Designing a minibinder for a ladybird RNF181-like ligase

The site on this target, an E3 ubiquitin-protein ligase RNF181-like protein from Coccinellini, poses a problem of mixed chemistry. Its helices present a long stretch of aliphatic and aromatic side chains, bordered by acids, bases and amides. A binder has to cover the oily surface while leaving those polar groups either a partner or access to water. The starting design is a helical minibinder of 91 residues that meets the target with its first and third helices. All structures and binding effects here come from a model, so experiments could tell a different story.

Target sequence: MEEDIFNSLVLALSDVDYRFVNANANIQRLLELYSNTASGLRLPPPAAKHIIENLPDVTITEEAQCIICLKNFSVGDTAKKLPCNHLYDKECIVQWLEKTNTCPMCRFEMETDDEEYEKERKEKLRAKQREAELEILHASMYS

Starting binder sequence: SQIEYLIMIIKMIMRHLFKAADIPKDDADKVLSDFEDAANKLAANSGDSEEDIKKTMMKIIKEFKIAARKIQKLANKQEEKKRRKKHHHHH

Predicted starting complex, target first:
Amino acid sequence: MEEDIFNSLVLALSDVDYRFVNANANIQRLLELYSNTASGLRLPPPAAKHIIENLPDVTITEEAQCIICLKNFSVGDTAKKLPCNHLYDKECIVQWLEKTNTCPMCRFEMETDDEEYEKERKEKLRAKQREAELEILHASMYS
Amino acid sequence: SQIEYLIMIIKMIMRHLFKAADIPKDDADKVLSDFEDAANKLAANSGDSEEDIKKTMMKIIKEFKIAARKIQKLANKQEEKKRRKKHHHHH
């Protein structure tokens, strides 16, 4: 029986007014991210070196914020963009991806250098594609 | 590592709490720094077994609970300060 680290984390937040916790979409996303990651057998490995080294720069065209450090981007600033289109400060996302291959906002998984994990990641992606195709077929059968 | 990932998540949660509660930057930096120093010491002294890692993670959550209480005290102070400021401006 594993004591639930996630439940302990949530209980620590009970000392803070619910207005700051329950109505905060970013805190709820972070709790969900941790719950989903910690429930796995192992923490997902770092993103591949070539992914981290080649993350594209984008020029900010409207106000945006890095959810990792809460730095506000001004128009004209440079940020890093993940394939899922989420934006981050360069230093923040590099440090994050050196620990785990997932987007902090949505859990989108990037390529890793871990061969065994890559097999699982690719199969998970194929399973999602098969489910989406079956949903389309099922919907067309009942239209 | 699992310990480093937990610390990163907690620090992100704390930053969002500081923003939600309008905590002044100097106060927020102090709370965050105190947590980070304590958590990093715990991580450095952790054994490598799953039991040791779990024990260390629970200690880090205890440190976060301390930080959360500090954040709530600061939030109360901010609300009182804003209420007094608003009262003086209306008179």
């Amino acid at each position: 029986m594993e004591e639930d680290i996630f439940n302990s984390l949530v209980l620590a937040l009970s000392d803070v007014d619910y207005r700051f916790v329950n109505a905060n979409a970013n805190i709820q996303r972070l709790l969900e991210l941790y719950s989903n990651t910690a429930s796995g057998l192992r923490l997902p490995p770092p993103a591949a070196k070539h992914i981290i080294e080649n993350l594209p720069d984008v020029t900010i065209t409207e106000e945006a914020q890095c959810i990792i450090c809460l730095k506000n981007f001004s128009v004209g600033d440079t940020a890093k963009k993940l394939p899922c289109n989420h934006l981050y400060d360069k230093e923040c996302i590099v440090q994050w991806l050196e620990k785990t291959n997932t987007c902090p906002m949505c859990r989108f998984e990037m390529e890793t250098d871990d061969e065994e994990y890559e097999k699982e990641r690719k199969e998970k992606l194929r399973a999602k594609q098969r489910e989406a195709e079956l949903e389309i077929l099922h919907a067309s059968m009942y239209s | 590592s699992q310990i480093e990932y937990l610390i990163m998540i907690i620090k992100m949660i704390m930053r969002h709490l500081f923003k939600a509660a309008d905590i002044p930057k100097d106060d927020a930096d102090k709370v965050l720094s105190d947590f980070e120093d304590a958590a990093n010491k715990l991580a450095a002294n952790s054994g490598d077994s799953e039991e040791d890692i779990k024990k260390t993670m629970m200690k880090i959550i205890k440190e976060f609970k301390i930080a959360a209480r500090k954040i709530q005290k600061l939030a109360n102070k901010q609300e009182e300060k804003k209420r007094r400021k608003k009262h003086h401006h209306h008179h």

Each candidate makes one or more replacements in the running best binder, which is initially the starting design.

The first candidate changes isoleucine 9 to valine in the first helix, and predicted binding is about the same. The shorter side chain keeps the target's Tyr34 but no longer reaches its Trp96, which suggests that this particular contact is dispensable. Isoleucine stays.

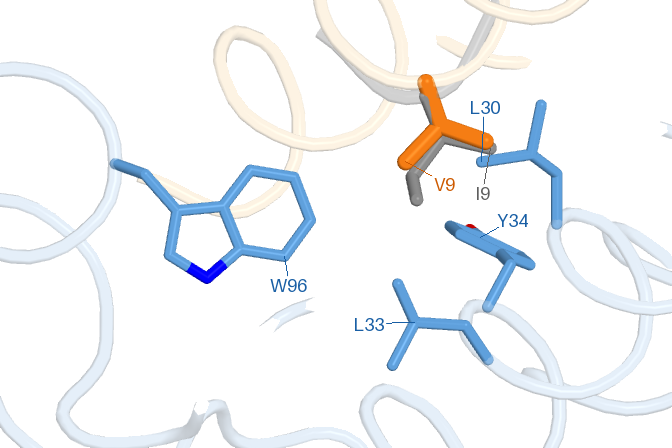
Isoleucine 9 to valine, with the old side chain in gray, the new one in orange and the target's Leu30, Leu33, Tyr34 and Trp96 in blue. Dashes in these pictures mark polar contacts in a single prediction; the description keeps to bonds found in a majority of the models.

Changing alanine 20 to glutamate and methionine 58 to arginine has an essentially neutral predicted effect. In the first helix, glutamate still lies against the target's Phe20 and adds a hydrogen bond to its Asn24. In the third, methionine rests on the target's Ile5 and Ser8, whereas arginine only grazes Ile5. A polar gain may offset lost packing, and neither replacement is kept.

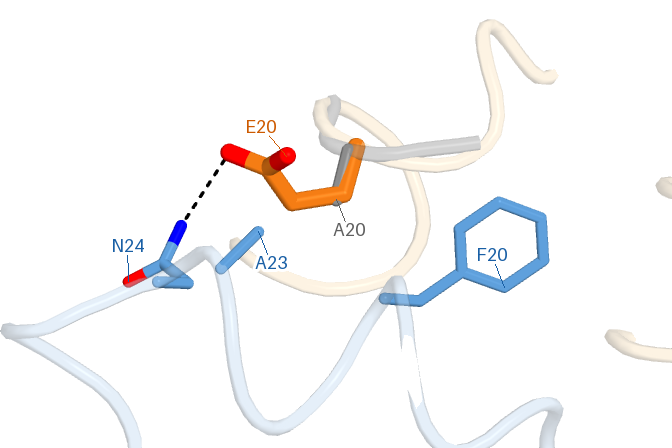
Alanine 20 to glutamate, beside the target's Phe20, Ala23 and Asn24.

With glutamine 72 to arginine and alanine 75 to arginine, both in the third helix, predicted binding hardly moves. The binder's Arg72 hydrogen bonds to the target backbone at Asp15 instead of Asp17. Its Arg75 keeps contact with the target's Phe20 and forms a salt bridge with Asp17, but the bridge from binder Glu79 to target Arg19 disappears. This looks like an even exchange, and the running best stands.

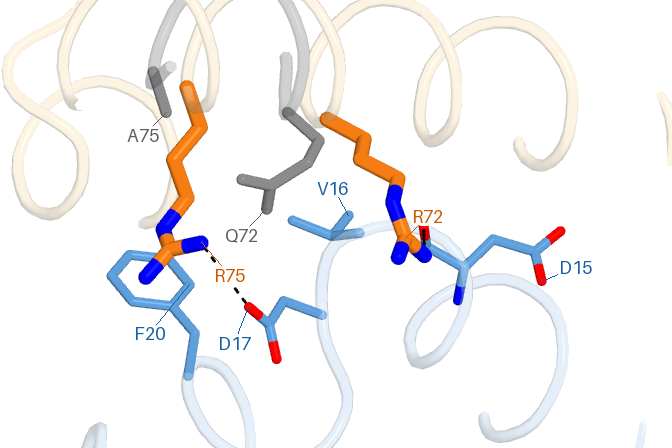
Glutamine 72 to arginine and alanine 75 to arginine, with the target's Asp15, Val16, Asp17 and Phe20.

Alanine 21 to valine, in the first helix, leaves predicted binding much as it is. Either side chain touches only the target's Phe20, so the added bulk finds no new partner. Elsewhere, binder Lys65 gains a salt bridge to target Asp15 while binder Ala75 loses Phe20. Alanine is retained.

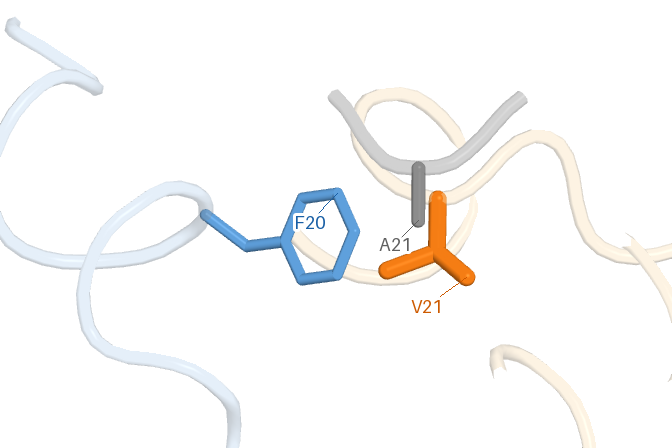
Alanine 21 to valine, next to the target's Phe20.

The next candidate combines serine 1 to aspartate, arginine 15 to glutamate, arginine 69 to lysine and glutamine 72 to valine. Predicted binding is weaker. The binder's first residue remains marginal, and its Glu15 largely withdraws from the target loop where arginine meets Cys69 and Leu70. Lysine still touches the target's Asp15 but lacks arginine's salt bridge, and valine has no polar group to maintain the hydrogen bond to the target's Asp17 backbone. These lost polar links are a plausible cause, though no replacement is isolated. All are dropped.

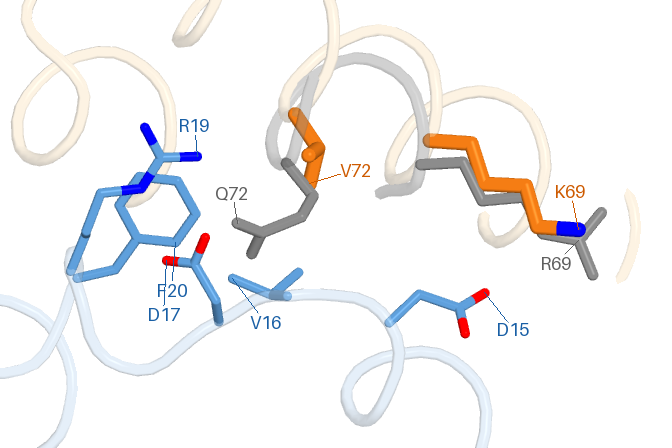
Glutamine 72 to valine and arginine 69 to lysine, near the target's Asp15, Val16, Asp17 and Arg19.

For arginine 15 to valine alone, the predicted effect is about neutral. Valine keeps the target's Leu70 and gives up its Cys69. A positive charge therefore seems unnecessary at this first-helix position, although that does not show a negative one to be harmless. The running best is unchanged.

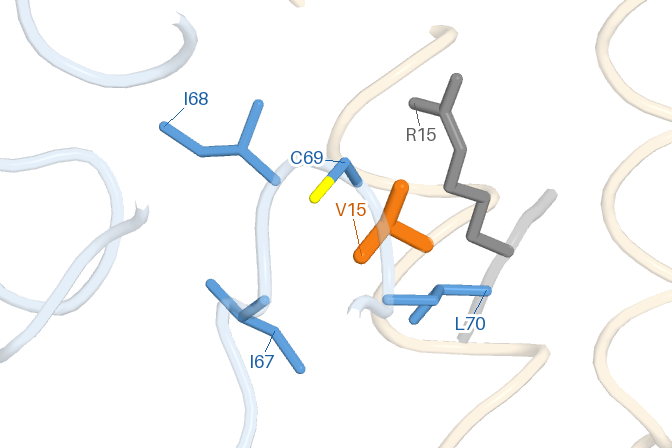
Arginine 15 to valine, beside the target's Ile67, Ile68, Cys69 and Leu70.

Glutamine 2 to methionine, glutamate 4 to alanine, alanine 20 to valine and alanine 68 to aspartate come together, and predicted binding is far weaker. The binder cannot be placed reliably on the target, so there are no new contacts to interpret. In the running best, binder Glu4 lies against target Lys99, and binder Ala68 sits just off target Ala12 and Val16. Removing the former contact or putting an acid by those nonpolar residues could be costly, but both ideas are conjecture. The set is discarded.

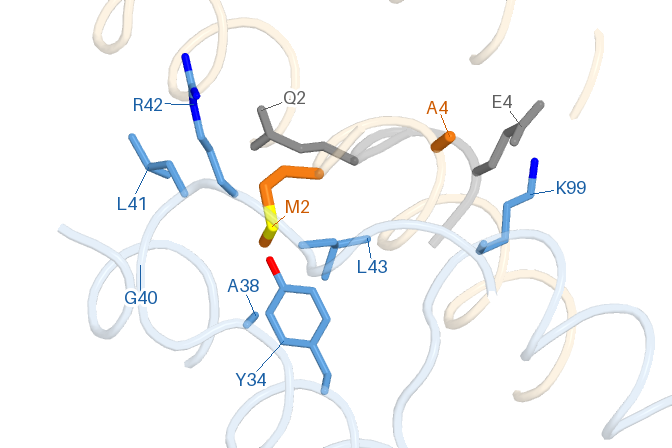
Glutamine 2 to methionine and glutamate 4 to alanine, with the target's Tyr34, Leu41, Arg42, Leu43 and Lys99.

Tyrosine 5 to phenylalanine, in the first helix, makes predicted binding stronger. The ring stays among the target's Tyr34, Thr37, Leu43 and Trp96, while the hydrogen bond to Thr37 and the contact with Thr100 go. A hydroxyl must shed water to enter such a largely nonpolar pocket, and here its hydrogen bond may not repay that cost. The binder's Leu6 also gains contact with the target's Leu9. This candidate becomes the running best.

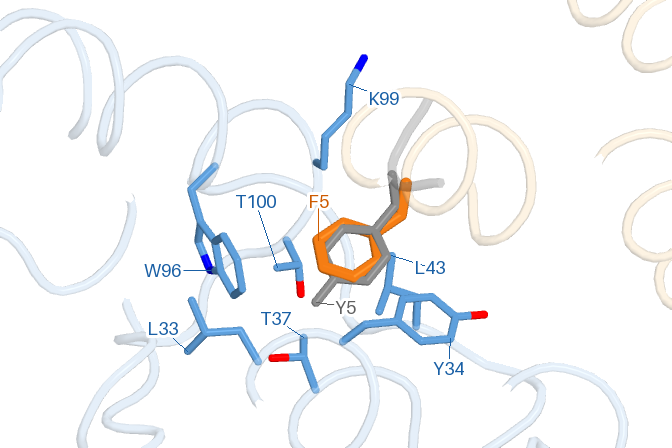
Tyrosine 5 to phenylalanine, among the target's Tyr34, Thr37, Leu43, Trp96 and Thr100.

Changing glutamine 2 to glutamate makes little difference to predicted binding. Both side chains, near the start of the first helix, merely brush the target's Leu41, Arg42 and Leu43. The acid forms no salt bridge with that arginine and is not adopted.

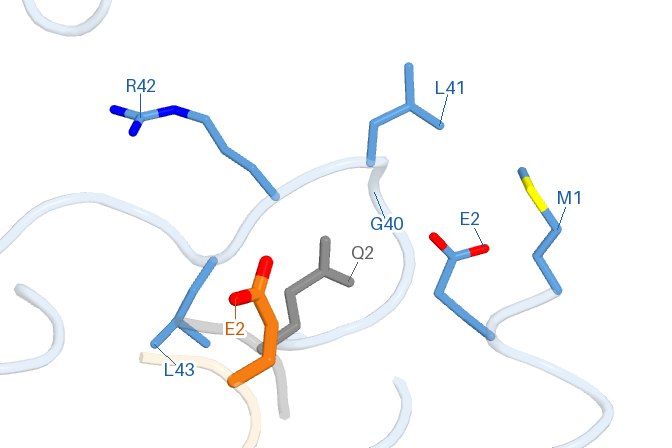
Glutamine 2 to glutamate, near the target's Glu2, Leu41, Arg42 and Leu43.

The predicted effect of phenylalanine 64 to tyrosine with glutamine 72 to serine is negative. The third-helix ring still meets the target's Leu9, Ala12 and Leu13, but now brings a hydroxyl to that oily patch. Serine hydrogen bonds to the target's Asp17 and touches Phe20, giving up glutamine's backbone bond and Val16 contact. The binder's Ala20 and Ala21 also lose the target's Phe20. Either replacement could be responsible, and neither is kept.

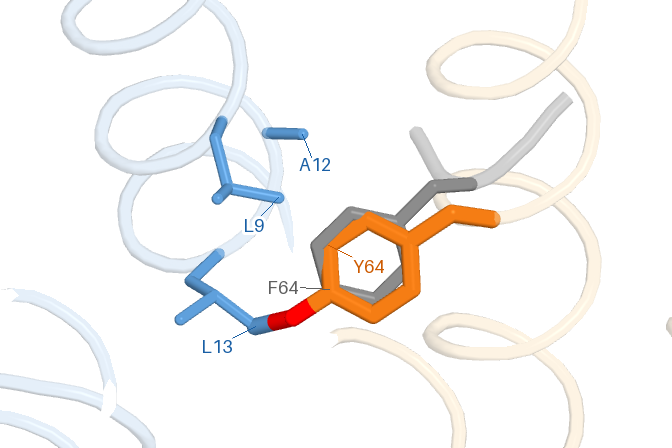
Phenylalanine 64 to tyrosine, against the target's Leu9, Ala12 and Leu13.

Histidine 16 to asparagine, in the first helix, gives similar predicted binding. Histidine lies against the target's Asn26, Ile27 and Leu30, while the smaller amide keeps Ile27, loses Leu30 and hydrogen bonds to Asn26. The new bond may compensate for reduced packing. The running best keeps histidine.

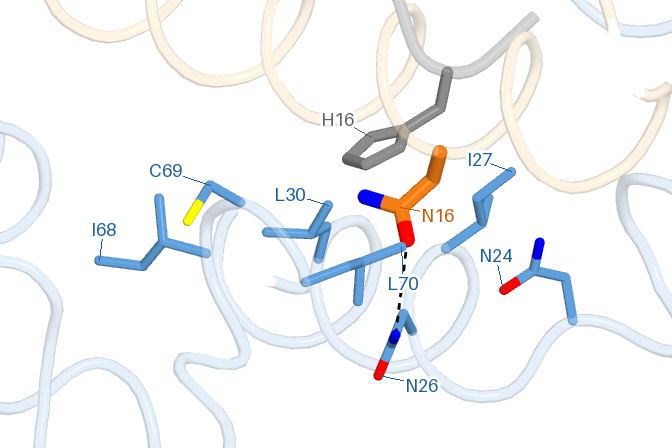
Histidine 16 to asparagine, with the target's Asn26, Ile27 and Leu30.

Arginine 84 to lysine has no appreciable predicted effect. Neither side chain, far along the third helix, makes lasting contact with the target, and the charge is conserved. The replacement is set aside.

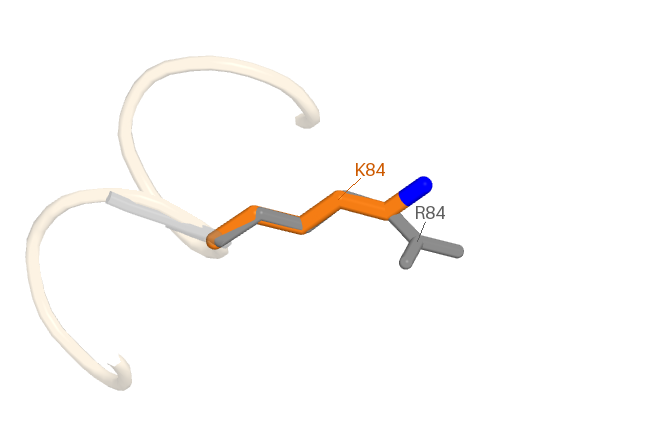
Arginine 84 to lysine, with the old binder laid onto the new pose and no target residue near enough to draw.

When glutamine 2 to valine is paired with lysine 65 to histidine, predicted binding is stronger. Valine settles against the target's Leu41 and Leu43, which glutamine only skims, matching a branched hydrocarbon to a nonpolar loop surface. In the third helix, histidine retains lysine's contact with the target's Ala12 and adds a hydrogen bond to Asp15. Both changes make chemical sense, but their shares cannot be separated. They join the binder's Phe5 in the running best.

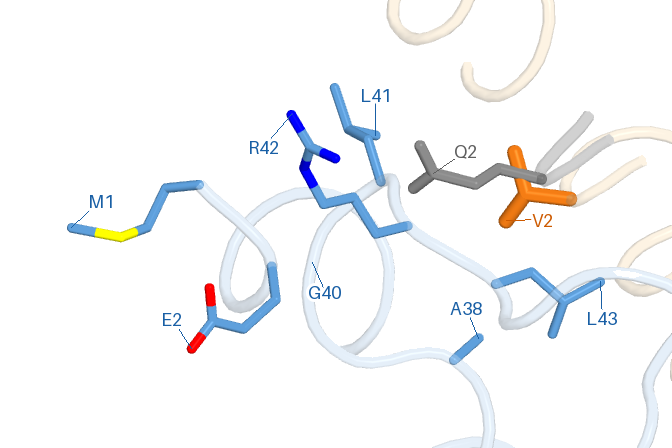
Glutamine 2 to valine, beside the target's Leu41, Arg42 and Leu43.

Another candidate carries valine 2 to alanine, histidine 16 to glutamine, leucine 17 to isoleucine and histidine 65 to arginine. Predicted binding stays about level. Alanine scarcely reaches the target's Leu41 and Leu43, and isoleucine keeps the target's Val16 and Ile27 but loses Phe20. Meanwhile, glutamine gains a hydrogen bond to target Asn26, and arginine forms a salt bridge with target Asp15 in place of histidine's hydrogen bond. Polar gains may balance nonpolar losses, and nothing is carried forward.

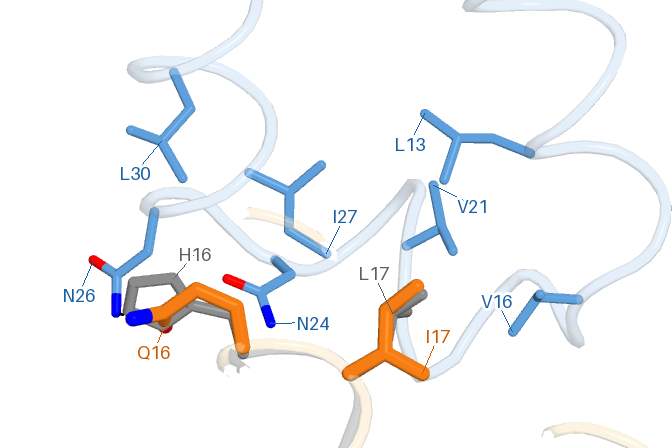
Histidine 16 to glutamine and leucine 17 to isoleucine, with the target's Val16, Asn26, Ile27 and Leu30.

Alanine 21 to methionine with methionine 57 to leucine has a strongly negative predicted effect. The binder's Met21 reaches the target's Asp17 as well as Phe20, while its third-helix residue 57 leaves the target's Ile5 for Leu31. The whole binder shifts, and its Phe5 loses the target's Thr37 and Ala38 as other contacts form. The long methionine or the branched leucine may not fit the original arrangement, so the new contacts may simply reflect displacement. Both are dropped.

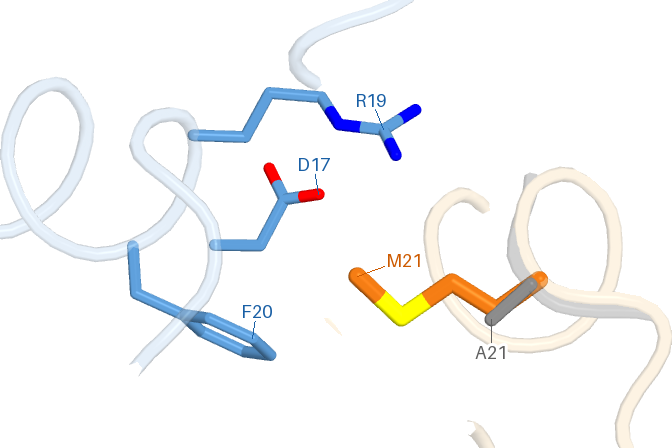
Alanine 21 to methionine, with the old binder laid onto the new pose, near the target's Asp17, Arg19 and Phe20.

With histidine 65 to arginine and arginine 69 to tyrosine, predicted binding is weaker. The binder's Arg65 keeps the target's Ala12 and forms a salt bridge to Asp15, but its Tyr69 makes no stable contact, forfeiting the bridge that arginine makes from there to the same acid. Since Arg65 also appears in a neutral candidate, tyrosine is the likelier cause, though neither is tested alone. The running best stands.

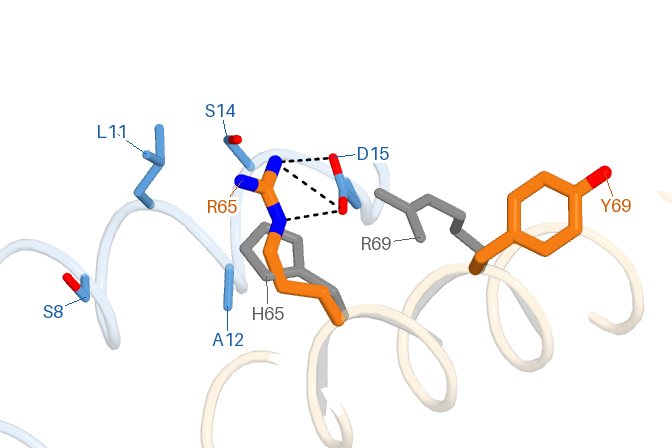
Histidine 65 to arginine and arginine 69 to tyrosine, with the target's Ala12, Ser14 and Asp15.

Histidine 16 to glutamine, aspartate 37 to asparagine, lysine 54 to tyrosine and alanine 68 to leucine together have a positive predicted effect. Glutamine keeps the target's Asn26 and Ile27, hydrogen bonds to the former and reaches Leu70. Binder position 37, in the second helix, has no lasting target contact either way. In the third helix, tyrosine gives up lysine's salt bridge to target Asp4, keeps Leu41 and adds Glu2 and Ile5. Leucine rests on the target's Ala12, Leu13 and Val16, a patch that alanine hardly reaches. Greater burial of nonpolar surface is a reasonable explanation, but no single replacement can claim it. All four are kept.

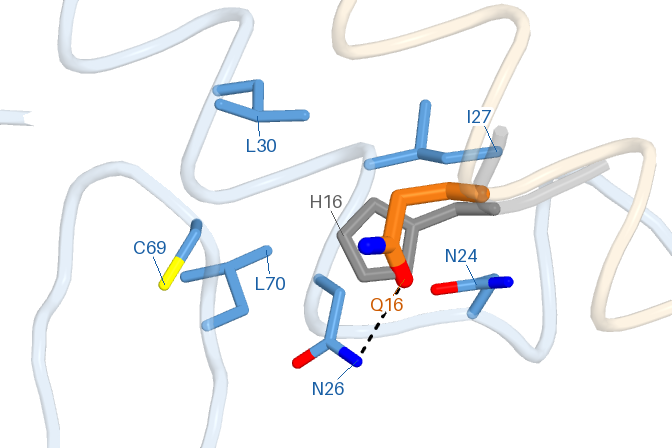
Histidine 16 to glutamine, among the target's Asn26, Ile27, Leu30 and Leu70.

This candidate is the best overall, with a confidently modelled interface and far stronger predicted binding than the starting design. It differs from the start in carrying Val2, Phe5, Gln16, Asn37, Tyr54, His65 and Leu68.

Final binder sequence: SVIEFLIMIIKMIMRQLFKAADIPKDDADKVLSDFENAANKLAANSGDSEEDIYKTMMKIIKEFHIALRKIQKLANKQEEKKRRKKHHHHH

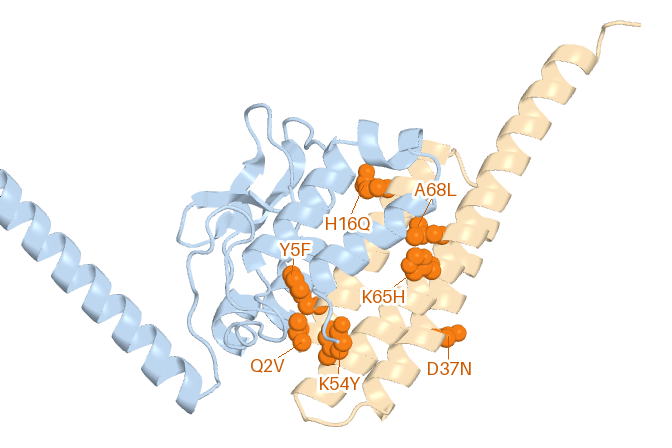
The whole final complex, with the target in pale blue, the binder in pale orange and the side chains that differ from the start as orange spheres.

The predictions favor nonpolar side chains along both contacting helices. The clearest case is phenylalanine over tyrosine at binder position 5, beside the target's Tyr34 and Trp96. Combined replacements support valine at binder position 2 against the target's Leu41 and Leu43, tyrosine at 54 over its Ile5, and leucine at 68 on its Ala12, Leu13 and Val16. The binder's Met8, Met12, Ile13, Leu17, Met57, Met58 and Phe64 supply much of the remaining modelled core. At the polar border, the favored design offers hydrogen-bonding side chains at binder positions 16, 65 and 72, for the target's Asn26, Asp15 and Asp17 backbone respectively, although an extra hydrogen bond or salt bridge often brings no net predicted gain.

The warnings all come from combined replacements and are correspondingly tentative. The predictions lean against an acid at binder position 68, a hydroxyl on the ring at 64, short side chains at 72, lysine or tyrosine in place of arginine at 69, and methionine at 21 together with leucine at 57. On the whole, they favor covering the target's oily patches with side chains that fit without displacing the binder, and keeping polar groups at the border.